Mutating a nanobody against a YmaF family protein

Our target is a YmaF family protein from Caloranaerobacter.

Target sequence: MYPFIRTHIHRYKGKTSYNKGHLHEFRGITSEPIPLWRGHVHFYKGYTTINKKHNHYYMGFTSGPVKVPGGHVHYINGRTSYNKGHSHKYVDKTSKQKYRY

Starting nanobody, numbered sequentially along the chain: QVQLQESGGGLVQAGGSLRLSCAASGTTFRILLAGWYRQAPGKEREFVAAINLTGQIVYADSVKGRFTISRDNAKNTVYLQMNSLKPEDTAVYYCAVDPDDRGDPEVKLYWGQGTQVTVSS

Predicted starting complex, target first:
Amino acid sequence: MYPFIRTHIHRYKGKTSYNKGHLHEFRGITSEPIPLWRGHVHFYKGYTTINKKHNHYYMGFTSGPVKVPGGHVHYINGRTSYNKGHSHKYVDKTSKQKYRY
Amino acid sequence: QVQLQESGGGLVQAGGSLRLSCAASGTTFRILLAGWYRQAPGKEREFVAAINLTGQIVYADSVKGRFTISRDNAKNTVYLQMNSLKPEDTAVYYCAVDPDDRGDPEVKLYWGQGTQVTVSS
Repeated sequence: MYPFIRTHIHRYKGKTSYNKGHLHEFRGITSEPIPLWRGHVHFYKGYTTINKKHNHYYMGFTSGPVKVPGGHVHYINGRTSYNKGHSHKYVDKTSKQKYRY
Repeated sequence: QVQLQESGGGLVQAGGSLRLSCAASGTTFRILLAGWYRQAPGKEREFVAAINLTGQIVYADSVKGRFTISRDNAKNTVYLQMNSLKPEDTAVYYCAVDPDDRGDPEVKLYWGQGTQVTVSS
């Protein structure tokens, strides 16, 4: 039986790596928690900003929770979709949890 | 509207296997996240497994090593192979999906009606 995890989300915003002479920005919110034995993860998805007349989509599962003063954060880490002959990497730390309900 | 049809449930003896299927229809959008949840009588619904469009997978610890989630993107179908079944796996199993809803960054799950899995001792 999994421990109770109060429903919450995290916000994130960041910039992709440079590739082909540019980068994109991204922002969003995670899903509610996916409970695991040793914590939880979140699903995230979105589209980057438009730069050089294109954007990329991205998605993934976060790291497990990382303790910080006043709660926890997660890391997001991945690569965007391939578009216009390239993709970008991203690594970012989410906000602390925002409880819902 | 996305419609989900689960199949493959039934009665099986402990140690046996079942394969659940969930076919998604009624959408032109690809499925970004698909997963399985289950609910036993008198208990809260619990997470079982999820797979996203890029092939990343998460399992609940209680099923890791025994269950395998997979998907067929061409058929918009997700599968749950359940091996080494235990009486504790008895539950209604629900498929849930988040379709690609461009312009809405929030994850919103659509749910199937469920399929009963009963594991006898």

Every structure and outcome here is a computed prediction, and real binding may differ.

1. Introduced into the starting design, our first incumbent, Val58→Gln and Val107→Ser produce no net change in predicted binding. In CDR2, Gln58 keeps the target's Val41 and Phe61 but loses its Leu36, while in CDR3, Ser107 lets go of target Phe43. New hydrogen bonds, from binder Arg30 to target Tyr47 and from the binder's Pro99 backbone to target Lys45, may compensate. The incumbent stays.

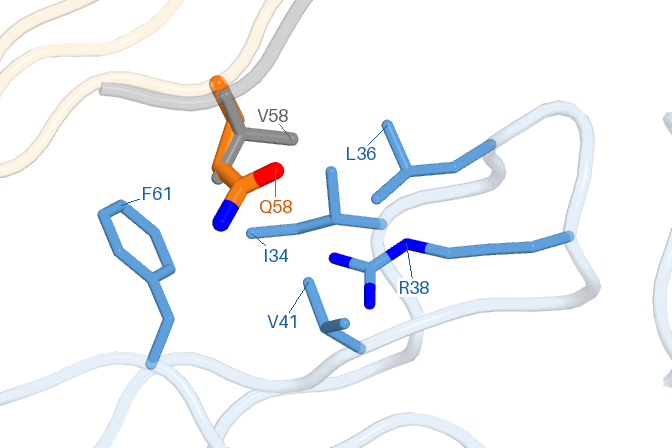
Val58→Gln near target Leu36, Val41 and Phe61, with the old side chain gray, the new one orange and target residues blue. Here and below, any dashes link polar atoms that lie close in one sampled model; some don't hold up in repeat predictions, and the text doesn't count them.

2. Next come Leu32→Arg and Pro99→Tyr, and the predicted verdict is strongly destabilizing for binding. In the incumbent, CDR1's Leu32 rests against target Lys45 and Met59, and CDR3's Pro99 grazes the same lysine. The mutant cannot be placed reliably on the target. Arginine beside lysine could be repulsive, but the tyrosine may be just as responsible.

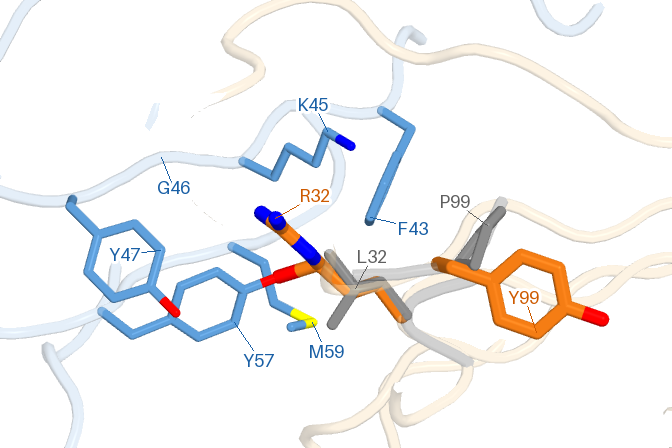
Leu32→Arg and Pro99→Tyr, with target Lys45, Tyr47 and Met59.

3. The mutant with Asp100→Leu and Asp104→Asn is predicted to be a weaker binder than the incumbent. Leu100 makes fuller contact with target Tyr47 than the aspartate did, and position 104 still only brushes target Lys45. The contacts don't explain the loss, though removing negative charge from CDR3 near a lysine might.

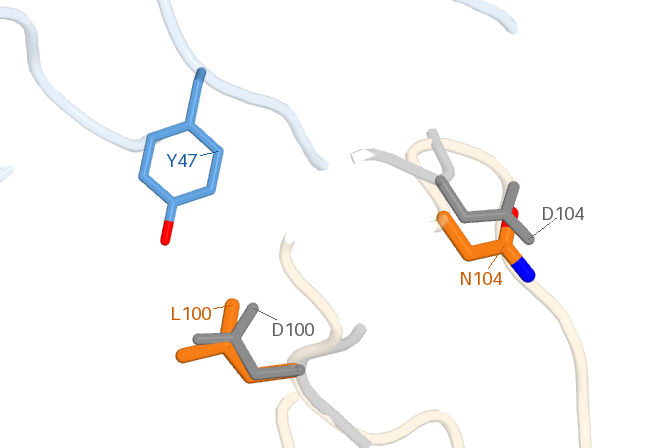
Asp100→Leu and Asp104→Asn, with target Tyr47.

4. On its own, Leu32→Pro produces a loss in predicted binding. Proline retains target Lys45 and Met59 and adds its Phe43, while binder Val58 slips off target Val41. Perhaps the ring constrains CDR1 unfavorably, so we keep leucine.

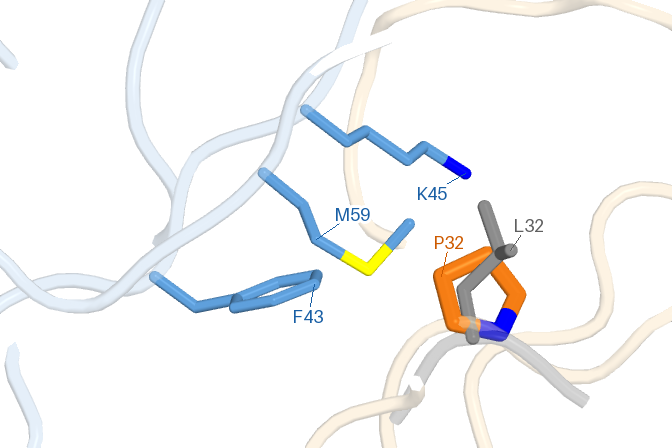
Leu32→Pro, with target Phe43, Lys45 and Met59.

5. For Tyr59→Phe, the computed verdict is neutral. With or without its hydroxyl, this CDR2 residue only skims target Leu36. Binder Val58 again loses target Val41, at no apparent cost, and the incumbent stays.

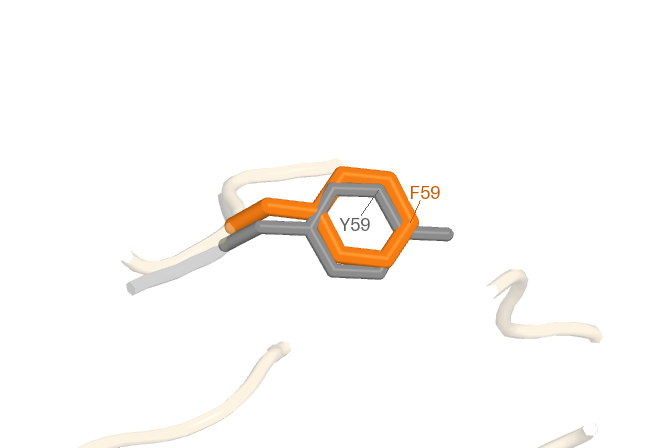
Tyr59→Phe, with no target residue near enough to draw.

6. The mutant carrying Asp100→Met and Pro105→Trp is expected to bind more weakly than the incumbent. Met100 remains marginal to target Tyr47, and Trp105 lies against target Gly28 and Ile29, where proline made little contact. That extra surface brings no net benefit. As in mutant 3, Asp100 is gone, which suggests it matters, although neither mutant isolates it.

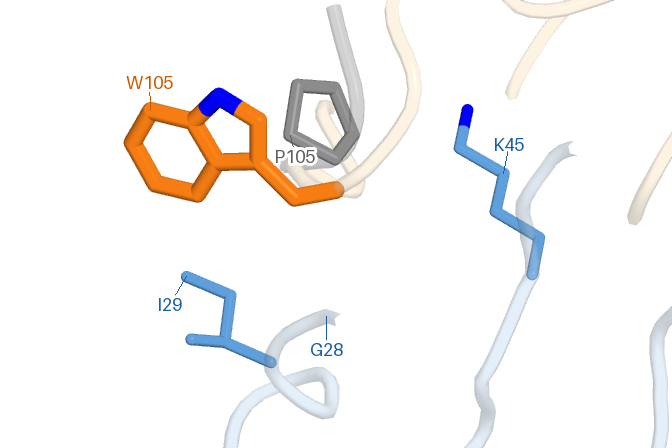
Pro105→Trp, with target Gly28, Ile29 and Lys45.

7. Together, Ala50→Phe and Asp98→Tyr produce a large loss in predicted binding. Binder Ala50 sits at the fringe of target Phe61, and binder Asp98 forms a salt bridge with target Lys45. The mutant yields no trustworthy complex, so we can only suspect that one or both new rings lack room.

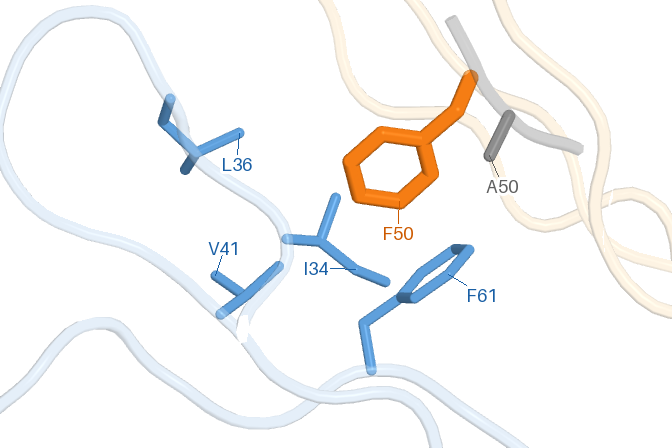
Ala50→Phe, with target Ile34, Leu36, Val41 and Phe61.

8. Now take Gln56→Trp, which is computed to be strongly destabilizing for binding. The glutamine in CDR2 lies against target Phe61, and with tryptophan there the model finds no convincing arrangement. This mutation stands alone, so position 56 is responsible, probably because the indole is too bulky.

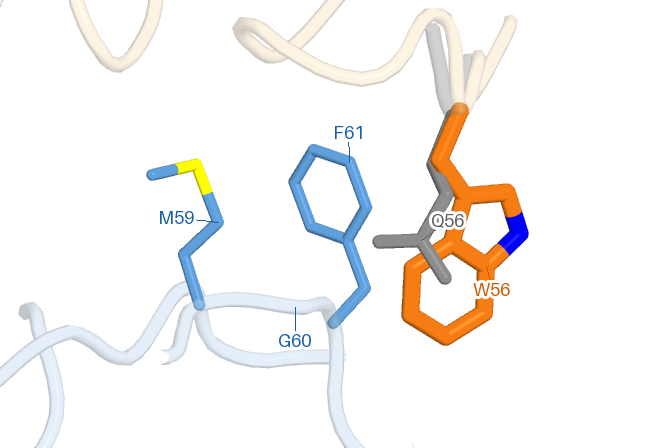
Gln56→Trp, with target Met59, Gly60 and Phe61.

9. The Asn52→Thr mutant is predicted to be a stronger binder than the incumbent, and takes its place. Both CDR2 side chains touch target Phe43, Met59 and Phe61, but threonine's methyl group plausibly suits this greasy patch better than an amide. Elsewhere, binder Gln56 gains a hydrogen bond to the target's Met59 backbone, and binder Arg30 and Asp100 gain them to target Tyr47. Binder Val58 loosens from target Leu36 and Val41.

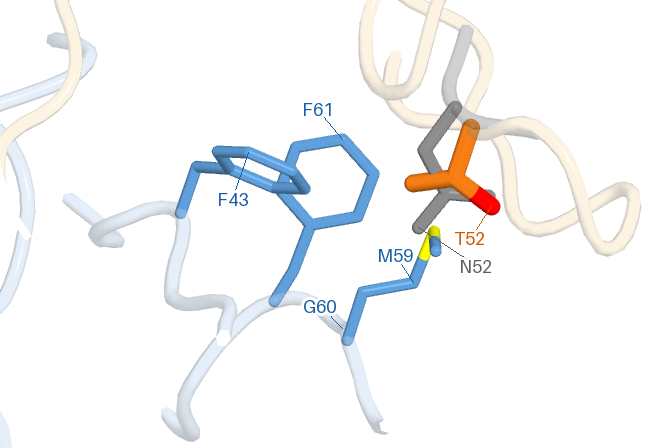
Asn52→Thr, with target Phe43, Met59 and Phe61.

10. Introduced into this incumbent, Arg30→Gly and Tyr59→Pro produce a large drop in predicted binding. CDR1's Arg30 hydrogen-bonds to target Tyr47 and Tyr57, whereas glycine holds no lasting contact, and binder Asp100 loses its bond to target Tyr47 too. Position 59 stays peripheral, but proline could distort its strand, so either mutation may contribute.

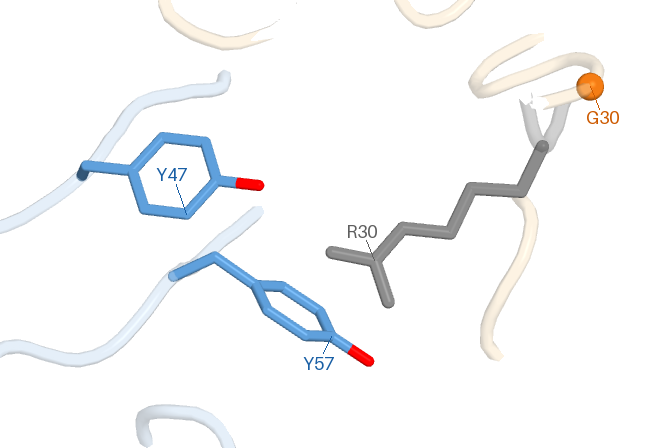
Arg30→Gly, with target Tyr47 and Tyr57.

11. With Asp98→Asn and Val107→Ile, the predicted verdict is stabilizing for binding, and this mutant becomes the incumbent. Asn98 trades the salt bridge to target Lys45 for a hydrogen bond, so a charge seems unnecessary here. Ile107 keeps valine's contacts with target Ser31, Phe43 and Lys45 and extends to its Thr30 and Tyr44. Better filling is a plausible reason, but we cannot divide the credit.

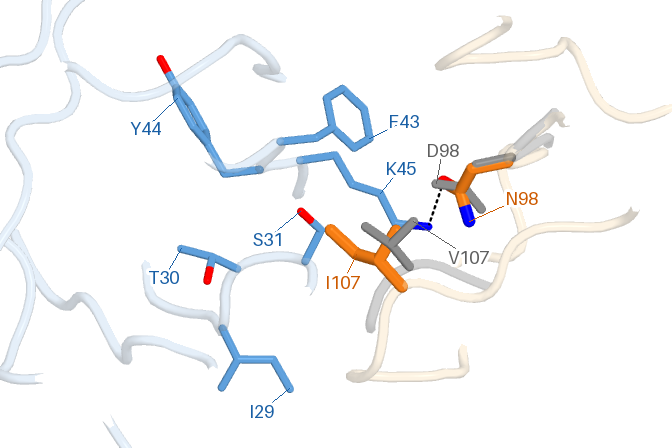
Val107→Ile and Asp98→Asn, with target Thr30, Ser31, Phe43, Tyr44 and Lys45.

12. The mutant with Asn98→Gln and Pro99→Met is expected to be a weaker binder than the incumbent. The longer Gln98 leans on target Phe43 and Lys45 but loses the hydrogen bond, and Met99 has no stable contact. CDR3 appears to shift: its backbone gains bonds to target Lys45, while binder Arg102, Glu106 and Ile107 lose contact with target Tyr47, Ile29 and Thr30, respectively.

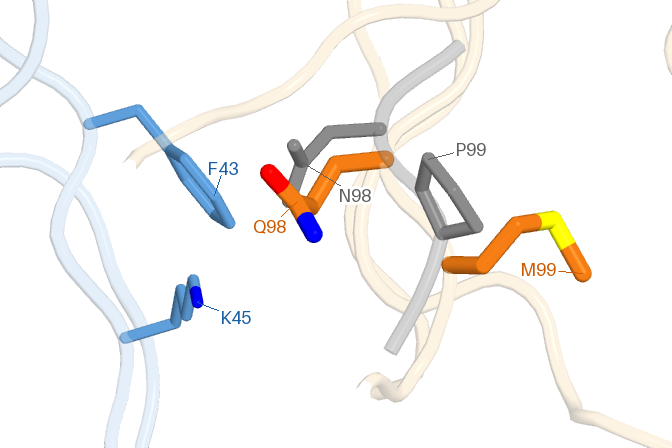
Asn98→Gln and Pro99→Met, with target Phe43 and Lys45.

13. Leu32→Asp and Val58→Leu together produce a gain in predicted binding, and we carry both forward. Asp32 preserves the contacts with target Lys45 and Met59 and adds a salt bridge to that lysine. Leu58 keeps target Leu36 and Phe61 and reaches its Ile34. Charge now meets opposite charge, and a longer aliphatic chain meets a hydrophobic patch, so either could account for the gain.

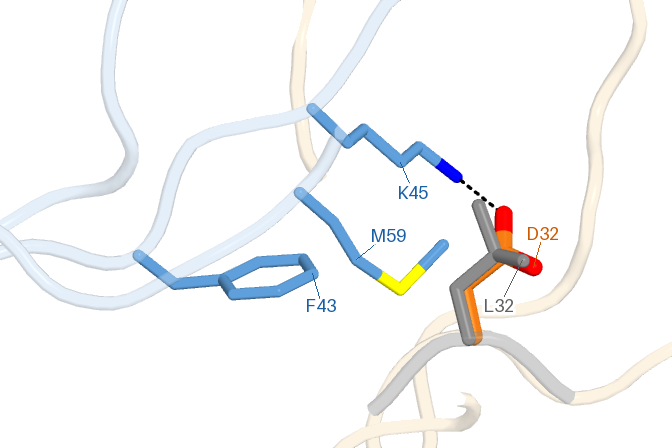
Leu32→Asp, with target Phe43, Lys45 and Met59.

14. For Ile57→Leu with Glu106→Leu, the computed verdict is neutral, and the incumbent stays. Binder position 57 hardly meets target Phe61 either way. Leu106 gives up the salt bridge to target Arg100, while binder Ala50 and Leu58 gain contact with target Phe61 and Val41, respectively. The bridge may be worth little, or its loss may be offset.

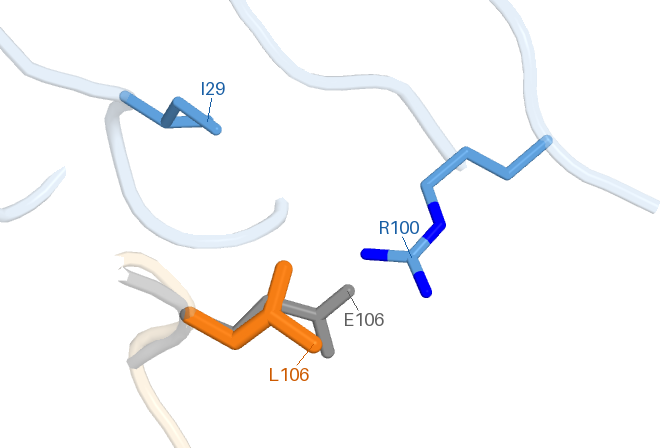
Glu106→Leu, with target Ile29 and Arg100.

15. The mutant with Asp32→Phe and Gln56→Ser is predicted to bind about as well as the incumbent, which we retain. Phe32 forfeits the salt bridge but still touches target Lys45 and Met59, and spreads onto its Tyr47 and Tyr57. Ser56 keeps target Phe61 without the bond to the target's Met59 backbone. Aromatic contact may be making up for the polar losses.

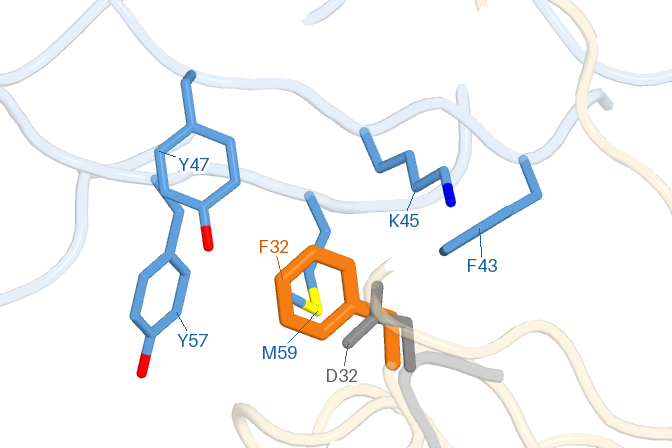
Asp32→Phe, with target Lys45, Tyr47, Tyr57 and Met59.

16. Introducing Glu106→Trp and Ile107→His produces no net change in predicted binding, so neither is kept. Trp106 exchanges the salt bridge for contact with target Ile9, Ile29 and Arg100. His107 loses target Tyr44 but holds isoleucine's other contacts and hydrogen-bonds to the target's Ile29 backbone. This stretch of CDR3 seems to accept quite different chemistry.

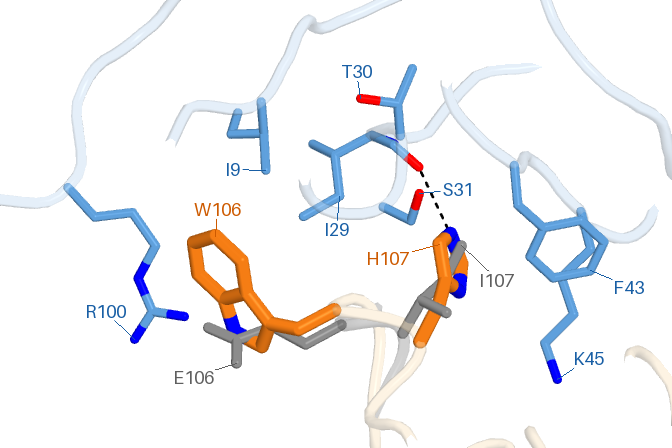
Ile107→His and Glu106→Trp, with target Ile9, Ile29, Phe43 and Arg100.

17. For Gln56→Ile and Ile107→Ala, the predicted verdict is destabilizing for binding. Ile56 still meets target Phe61 but loses the bond to the target's Met59 backbone. Ala107 keeps no persistent hold on the target surface around Ser31 and Phe43. Since mutant 15 tolerated losing that same bond, alanine is the likelier cause, although the mutations are not separated.

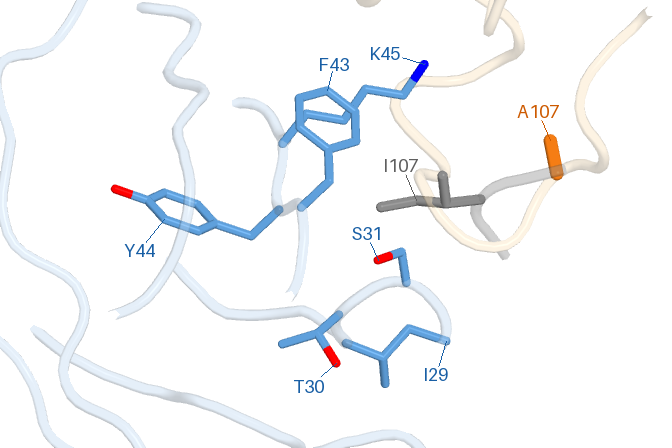
Ile107→Ala, with target Thr30, Ser31, Phe43, Tyr44 and Lys45.

Our best design is therefore mutant 13, which carries Leu32→Asp, Asn52→Thr, Val58→Leu, Asp98→Asn and Val107→Ile. It is predicted to bind far better than the starting nanobody, with a confidently modelled interface.

Final sequence: QVQLQESGGGLVQAGGSLRLSCAASGTTFRIDLAGWYRQAPGKEREFVAAITLTGQILYADSVKGRFTISRDNAKNTVYLQMNSLKPEDTAVYYCAVNPDDRGDPEIKLYWGQGTQVTVSS

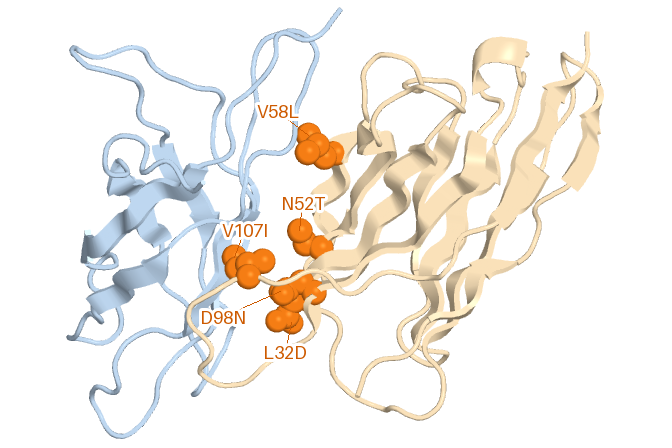
The final complex, with the target pale blue, the binder pale orange and the mutated side chains as orange spheres.

So what does this target want? On its strands, at Phe43, Met59 and Phe61, the predictions favor modestly sized, largely nonpolar partners, supplied by binder Leu33, Thr52, Leu53 and Thr54. Threonine at 52 is the only gain traced to a single mutation. Binder Leu58 and framework Phe47 extend this cover to the target's Ile34 and Leu36, and binder Ile107 fills the surface between target Ser31 and Phe43.

Around target Lys45 and Tyr47, the predictions favor acidic and hydrogen-bonding groups. Binder Asp32, Asn98, Asp101 and the Pro99 backbone engage the lysine, while binder Arg30 and Asp100 engage the tyrosine. There is some latitude: paired with other mutations, phenylalanine at binder position 32, histidine at 107, and leucine or tryptophan at 106 are all tolerated.

The predictions argue directly against tryptophan at binder position 56 and proline at 32. With less certainty, because these mutations came in pairs, they also discourage arginine at 32, aromatic rings at 50 and 98, alanine at 107, proline at 59, and replacing the binder's Arg30, Pro99 or Asp100.